# Mutating a minibinder against a Roseburia stage 0 sporulation protein A homolog

The target, a stage 0 sporulation protein A homolog from Roseburia: MMVDHALKNKIPVFIMGNVEELEVIWHSIPKQMINGIFTRPVNVNEMVDSICSQVDEFYQKKKKTILAVDDSGIILRKIKKLLDDKYQVILANSGAMAIKYLTLNTPDLILLDYAMPIVDGKQVMQMLREDPEFRDIPIIFLTGKNDAETVKNVMALKPDGYLLKNMDPQSLHTAIDHFFAERAEQEN

The starting 68-residue minibinder: SEEYDPENEEDVKELIKLLKEVEKVKDEKSLEKFLKKVEKTKFSPIVGPKGKNGKYAIIIQPKKKKKN

Predicted structure:
């Protein structure tokens, strides 16, 4: 029952027992379904620390990564606080910082401000679209002002979405959840 | 044909209009009106639930075409 539920929901599974109990379990449950095994007698503090560490690693590996790029630290911190419960949020306060991150990492989504000094969002997106490794990373542009030249320049880069910066925090979290869910359906 | 074209002034004007109308969405009535307008365009929305401040987060994305 509990193991079946964990498989359906992909949650980490830990078991504890003496040697005889654990040997019986191997006849019933594949070892690859189990994230940790503790043989009695146990040190409770060591067991708790081990479980907490392994649970953290398990969910950290499952989180999708969002790179948020904006020259406003205030906006970046709001995005991180909002999304950090479900996503691994990486902050870049410049186009150059974003490029540095991207040379070593591949996020699952980029939230990209267009108007940044020195290296703007257009330059960042152009670099991404020219590289086969990165050109399929979805990009949502964060827009504050919608003059025709800015919109035309952004449209030419064919982003995956457009989002106003003055949105509601909780509403944004759900919109991002739906964005990922919609794209997962297209992959099937 | 139905994919947006950034060199088409009408497609650019359409996106600008949608983005300005997102700012005006403040309740279910105005949201429904917005959704009916965007349905007629080359774009589609992803809409979060109404927030505590009464506003919505709306992602405007290009409509996707089926490929045979």
């Amino acid at each position: 029952m509990m193991v079946d539920h964990a498989l359906k929901n992909k949650i980490p599974v830990f078991i504890m027992g003496n040697v005889e109990e654990l040997e019986v379990i191997w006849h019933s449950i594949p070892k690859q379904m189990i994230n940790g095994i503790f043989t009695r007698p146990v040190n409770v503090n060591e067991m708790v620390d081990s479980i907490c560490s392994q649970v953290d690693e398990f969910y950290q590996k499952k989180k999708k990564t969002i790179l948020a790029v904006d020259d406003s630290g205030i906006i970046l911190r709001k995005i991180k606080k909002l999304l950090d419960d479900k996503y691994q949020v990486i902050l870049a306060n410049s186009g150059a910082m974003a490029i540095k991150y991207l040379t070593l990492n591949t996020p699952d989504l980029i939230l990209l401000d267009y108007a940044m000094p020195i290296v703007d969002g257009k330059q960042v997106m152009q670099m991404l679209r020219e590289d086969p490794e990165f050109r399929d990373i979805p990009i949502i542009f964060l827009t504050g002002k919608n003059d025709a030249e800015t919109v035309k320049n952004v449209m030419a880069l064919k982003p995956d979405g457009y989002l106003l910066k003055n949105m509601d925090p909780q509403s944004l979290h759900t919109a991002i959840d739906h964005f990922f869910a919609e794209r997962a359906e297209q992959e099937n | 044909s139905e994919e947006y074209d950034p060199e088409n002034e009408e497609d650019v004007k359409e996106l600008i209009k949608l983005l300005k109308e997102v700012e005006k969405v403040k309740d279910e009535k105005s949201l429904e009106k917005f959704l009916k307008k965007v349905e007629k365009t080359k774009f589609s929305p992803i809409v979060g639930p109404k927030g505590k401040n009464g506003k919505y987060a709306i992602i405007i994305q290009p409509k996707k075409k089926k490929k045979n």

The site ran from target Ile140 to Gln186; all lower numbers below belong to the binder. The binder's first helix lay against Val151, Met155 and Leu164, its second strand paired with Tyr162, and its first strand and following loop tracked the helix carrying Ser171, His178 and Glu182.

Structures and outcomes here are computed: prediction, not an assay, decided each verdict. Each mutant was compared with the parent sequence, meaning the best design so far.

## Proline 6 to leucine, lysine 55 to methionine

When these loop mutations were introduced, the predicted complex was weaker. Pro6 had rested on Met155 and Ala156, but leucine kept only Met155, while position 55 stayed peripheral. Tyr4 and Asn53 also lost packing, perhaps because removing proline loosened the chain.

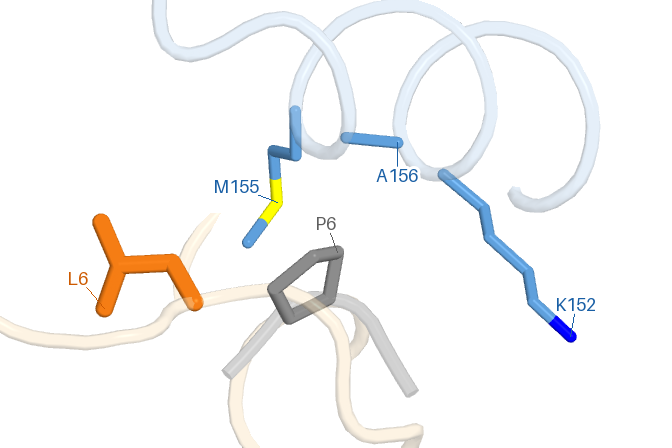
Proline 6 to leucine near Met155 and Ala156, with the old side chain gray, the new one orange and target residues blue. Here and below, any dashes link polar atoms that lie close in one sampled model; the discussion ignores those that don't recur across predictions.

## Glutamate 7 to lysine, leucine 19 to isoleucine

Predicted binding decreased with this pair. Position 7 lost its faint contact with Lys152, plausibly through charge repulsion. In the first helix, position 19 switched from Asn146 to Tyr162. Either mutation could have been responsible.

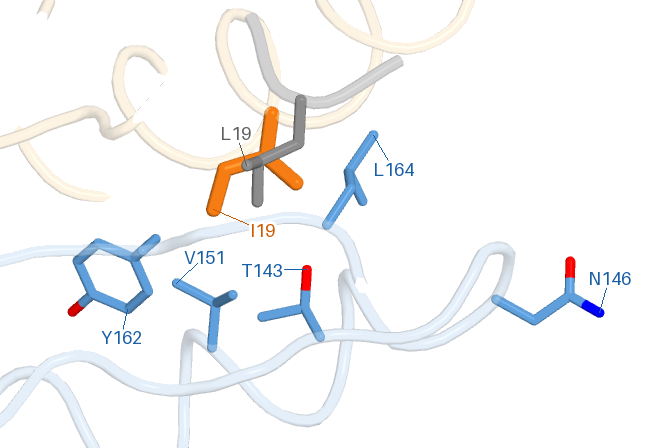
Leucine 19 to isoleucine near Asn146 and Tyr162.

## Isoleucine 46 to threonine

Basically, this mutation pushed predicted binding downward. On the first strand, Ile46 had covered Ala175, His178, Phe179 and Glu182. Threonine hydrogen-bonded to Glu182 but no longer reached Phe179. New backbone bonds appeared elsewhere, yet apparently could not repay the lost hydrophobic cover.

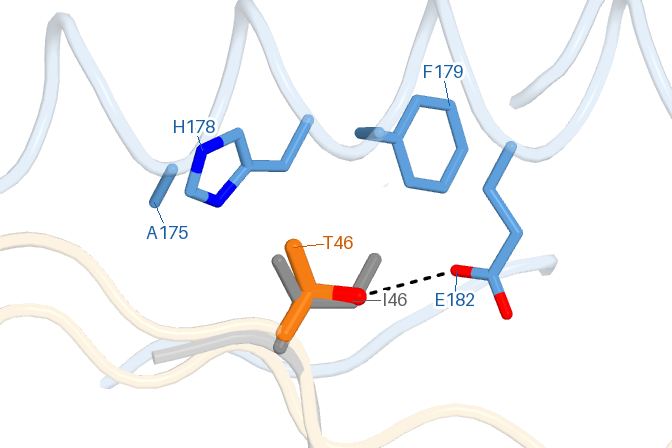
Isoleucine 46 to threonine beside Ala175, His178, Phe179 and Glu182.

## Leucine 15 to methionine, alanine 57 to tyrosine

With these mutations, the modelled complex formed far less readily, and its arrangement was uncertain. Leu15 had nestled against Val151, Met155 and Tyr162, and the loop's Ala57 against Met167, Ser171 and Leu172. Tyrosine may have been too bulky, though methionine could share the blame.

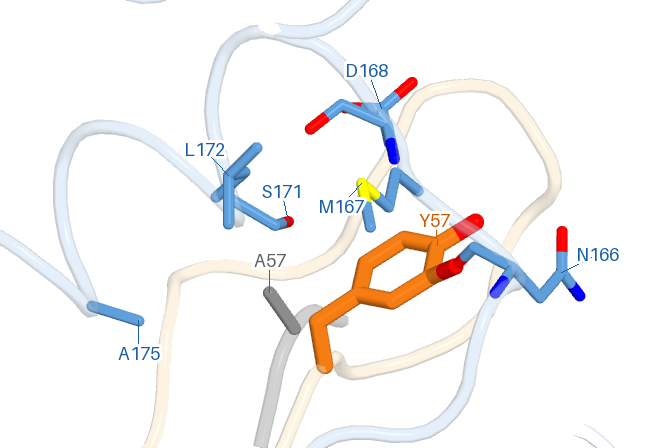
Alanine 57 to tyrosine near Met167, Ser171 and Leu172.

## Glutamate 7 to asparagine

So here's the deal with this mutant: predicted binding was about the same. Both side chains only grazed Lys152, suggesting the negative charge contributed little. The parent sequence stayed.

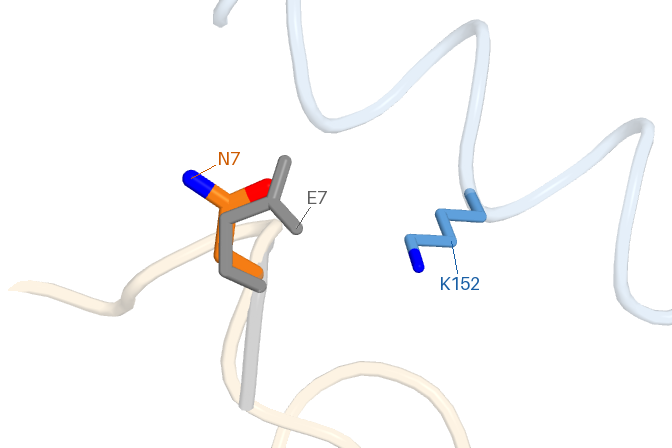
Glutamate 7 to asparagine near Lys152.

## Glutamate 23 to leucine, isoleucine 60 to leucine

Set against the parent sequence, this mutant was a far weaker predicted binder, with no reliable placement. Glu23 had leaned on Leu164, and Ile60 had paired backbones with Tyr162. Leucine favors strands less than isoleucine does, a possible but untested explanation.

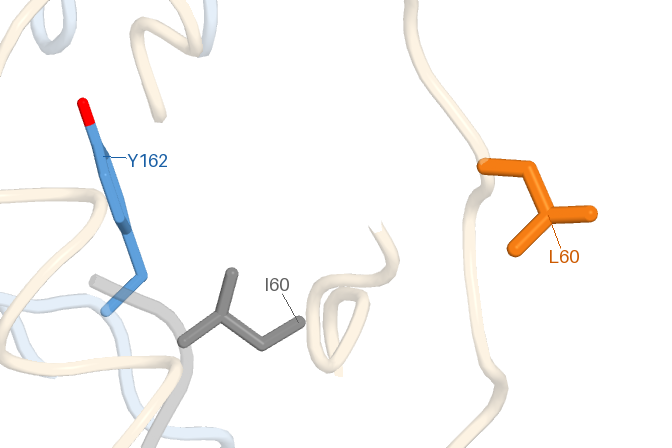
Isoleucine 60 to leucine near Tyr162, with the mutant laid onto the parent's pose.

## Valine 47 to proline

When proline was introduced here, the predicted complex was tighter, and this became the parent sequence. Valine had hardly met His178, whereas proline's backbone hydrogen-bonded to it. Tyr4 gained bonds to Met155 and Tyr162, and Lys52 to Asp168. The ring may have held the strand in a suitable shape.

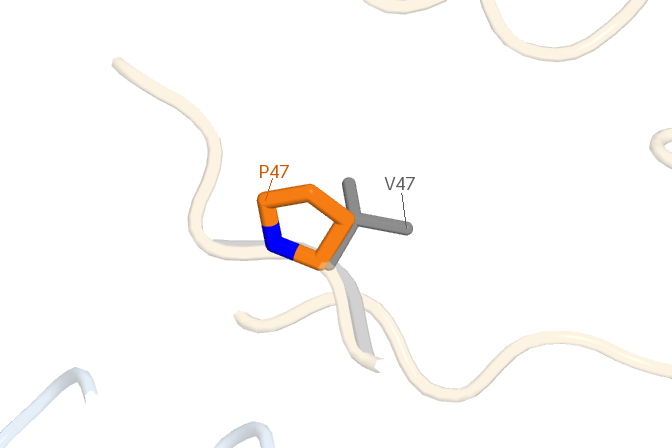
Valine 47 to proline, with no target residue close enough to draw.

## Lysine 52 to asparagine, isoleucine 58 to methionine

These mutations brought a decrease in predicted binding. Loop position 52 kept its backbone bond to Asp168, and strand position 58 still only skimmed the target. The contacts did not explain the drop, though losing a positive charge near Asp168 may have mattered.

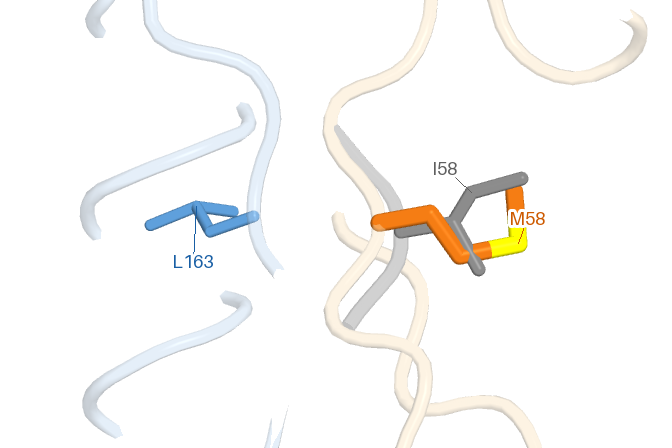
Isoleucine 58 to methionine near Leu163.

## Proline 49 to glutamate, tyrosine 56 to phenylalanine

Basically, this loop pair pushed predicted binding upward, and both were carried forward. Glu49 kept the backbone bond to Ser171 and added one to Thr174, perhaps using the amide hydrogen that proline lacks. Position 56 stayed marginal, but neither mutation was tested alone.

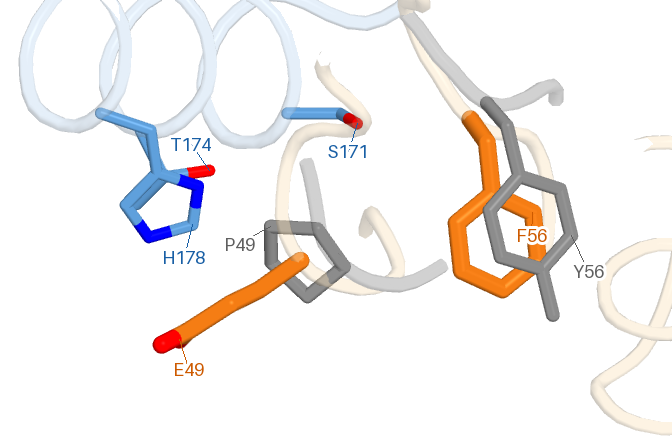
Proline 49 to glutamate and tyrosine 56 to phenylalanine, with Ser171, Thr174 and His178.

## Asparagine 53 to aspartate

After this mutation, the modelled complex formed about as readily, and the parent sequence stayed. Asn53 had only brushed Asp168. Aspartate put like charges close together, which an exposed loop could presumably tolerate.

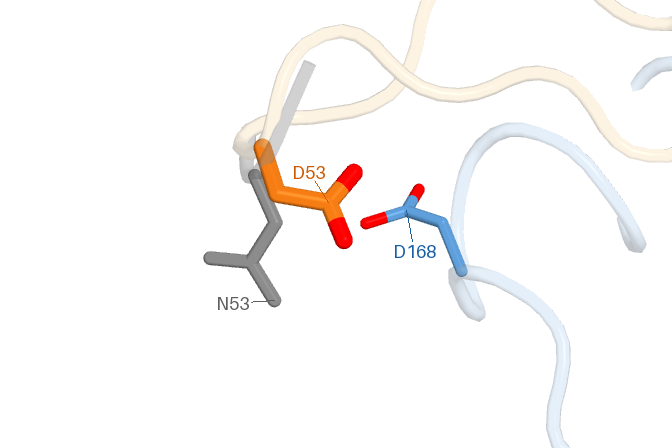
Asparagine 53 to aspartate near Asp168.

## Leucine 19 to phenylalanine

Here's the deal with this one: it was predicted to bind worse. The ring kept Asn146 and traded Leu164 for Val151 and Tyr162. Meanwhile Ile16 lost Asn146, and Ile59 lost Leu163 and Phe179, suggesting that the extra bulk shifted the binder.

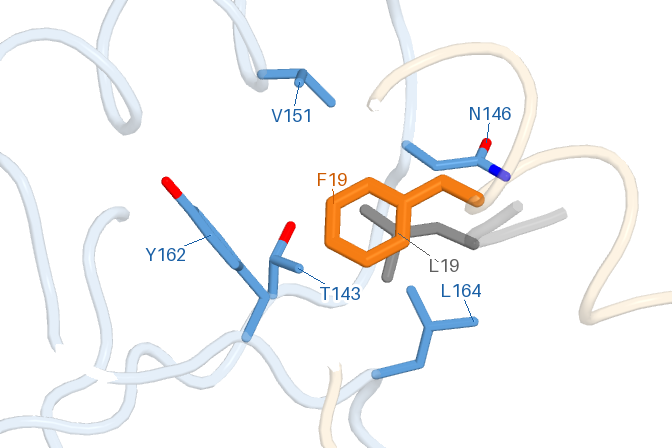
Leucine 19 to phenylalanine among Asn146, Val151, Tyr162 and Leu164.

## Leucine 19 to phenylalanine, alanine 57 to proline

Relative to the parent sequence, this mutant was a far weaker predicted binder. Ile16 and Ile59 suffered the same losses, and position 57 gave up Met167, Leu172 and its backbone bond to Ser171. Phenylalanine alone had cost less, implicating proline, whose backbone cannot donate a hydrogen bond.

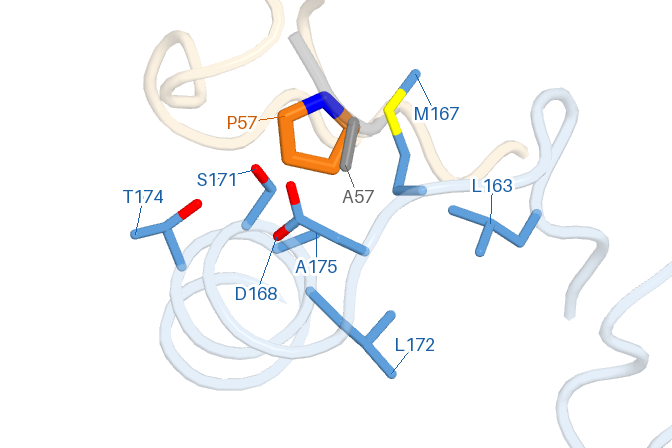
Alanine 57 to proline near Met167, Ser171, Leu172 and Ala175.

## Isoleucine 16 to valine

When valine went in, the predicted complex was essentially no different, so isoleucine stayed. The shorter helix residue still covered Ala148 and Val151, and Lys20 picked up the lost Asn146 contact. One methyl group seemed dispensable.

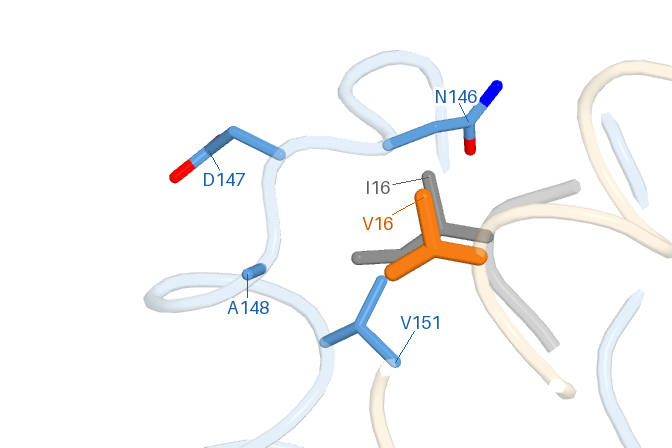
Isoleucine 16 to valine near Asn146, Ala148 and Val151.

## Phenylalanine 56 to glutamine, alanine 57 to glutamate

The predicted change for this pair was a decrease in binding. Gln56 remained peripheral, while Glu57 bonded to the backbones of Met167 and Asp168 but stopped packing against Met167. Leu19 and Val22 both left Leu164, so accommodating glutamate may have displaced the helix.

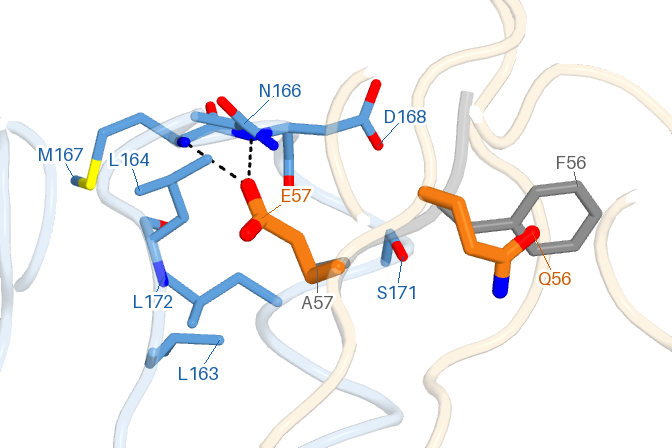
Alanine 57 to glutamate and phenylalanine 56 to glutamine near Met167, Asp168 and Ser171.

## Glutamate 3 to arginine, valine 12 to threonine

Basically, these mutations pushed predicted binding far downward, leaving no trustworthy model of the complex. Glu3 had lain loosely near Lys158, and Val12 against Val151, Lys152 and Met155. A hydroxyl on that greasy patch, or arginine beside lysine, could have hurt.

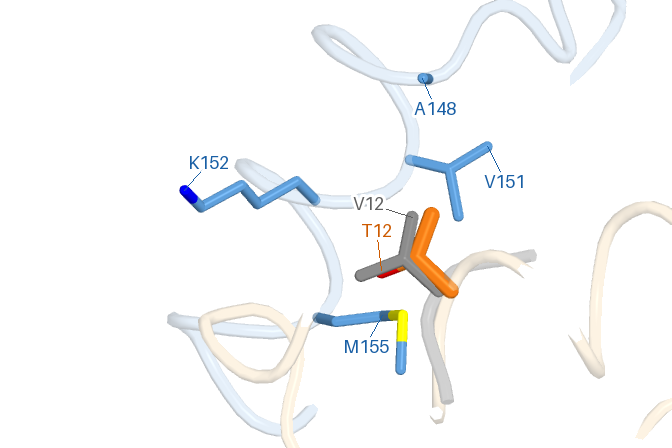
Valine 12 to threonine near Val151, Lys152 and Met155, with the mutant laid onto the parent's pose.

## Leucine 15 to valine, glutamate 49 to asparagine

With this pair, the modelled complex formed far less readily and could not be placed with confidence. Valine may have underfilled Leu15's spot against Val151, Met155 and Tyr162. Glu49 had bonded through its backbone, which asparagine could also do, though its effect was not isolated.

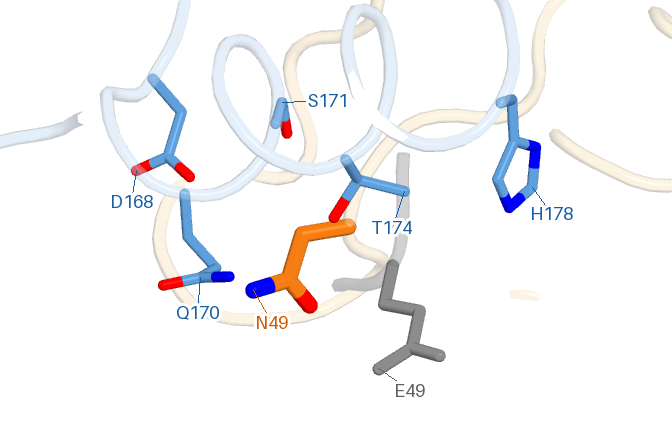
Glutamate 49 to asparagine near Ser171 and Thr174.

## Tyrosine 4 to proline, glutamine 61 to arginine

So here's the deal with this mutant: it was predicted to bind better, and became the parent sequence. Position 4 lost its bonds to Met155 and Tyr162, while strand position 61 turned a hydrogen bond with Glu182 into a salt bridge. That charge pair was the likelier benefit, though unproven.

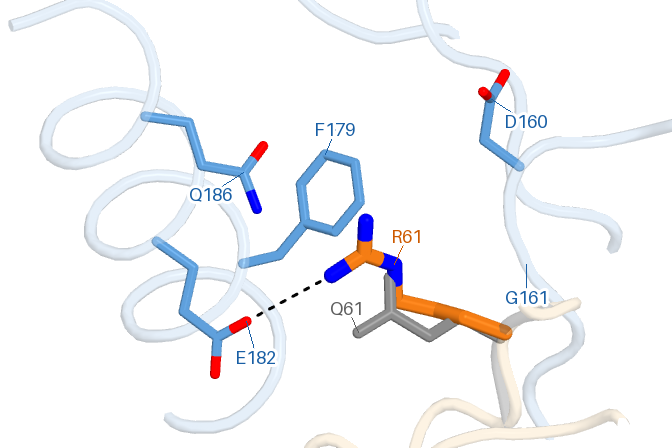
Glutamine 61 to arginine near Asp160, Phe179 and Glu182.

## Leucine 15 to phenylalanine, isoleucine 59 to leucine

Set against the parent sequence, this mutant was a weaker predicted binder. Phe15 kept leucine's three partners, while Leu59 held Ile140, Leu163 and Phe179 but lost Ala175. Side-chain shape probably mattered at one or both positions.

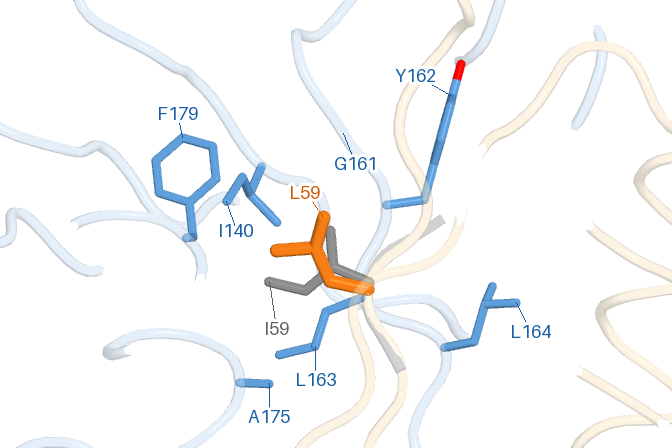
Isoleucine 59 to leucine among Ile140, Leu163, Ala175 and Phe179.

## What the target wants

The best design overall: SEEPDPENEEDVKELIKLLKEVEKVKDEKSLEKFLKKVEKTKFSPIPGEKGKNGKFAIIIRPKKKKKN

It carried Pro4, Pro47, Glu49, Phe56 and Arg61, and was predicted to bind far better than the start, with a confidently modelled interface.

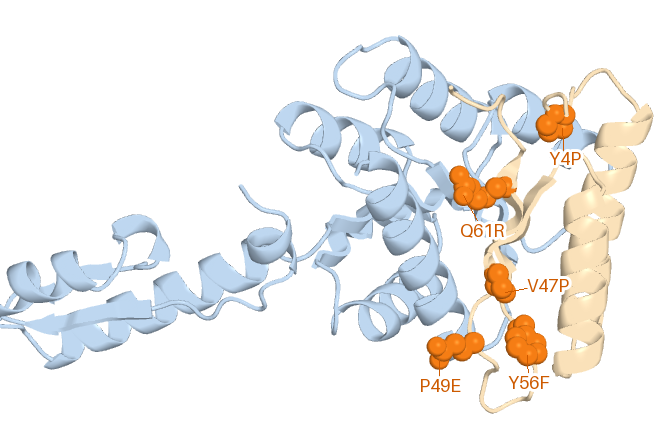
The final complex, target pale blue and binder pale orange, with mutated side chains as orange spheres.

The predictions favored aliphatic side chains against the target's hydrophobic surface: Val12, Leu15 and isoleucine or valine 16 around Val151, Leu19 nearby, and Ile46 and Ile59 against Phe179. Position 57 did best as a small alanine beside Ser171.

Around that core, they favored backbone hydrogen bonds from Pro47 to His178, Glu49 to Ser171 and Thr174, and Ile60 to Tyr162, plus a positive residue facing Glu182. Positions 7 and 53 each tolerated a polar swap.

They argued against aromatic bulk at 19, threonine at 46, and proline or larger residues at 57. Every mutant altering Leu15 also fared worse, though always alongside a second mutation.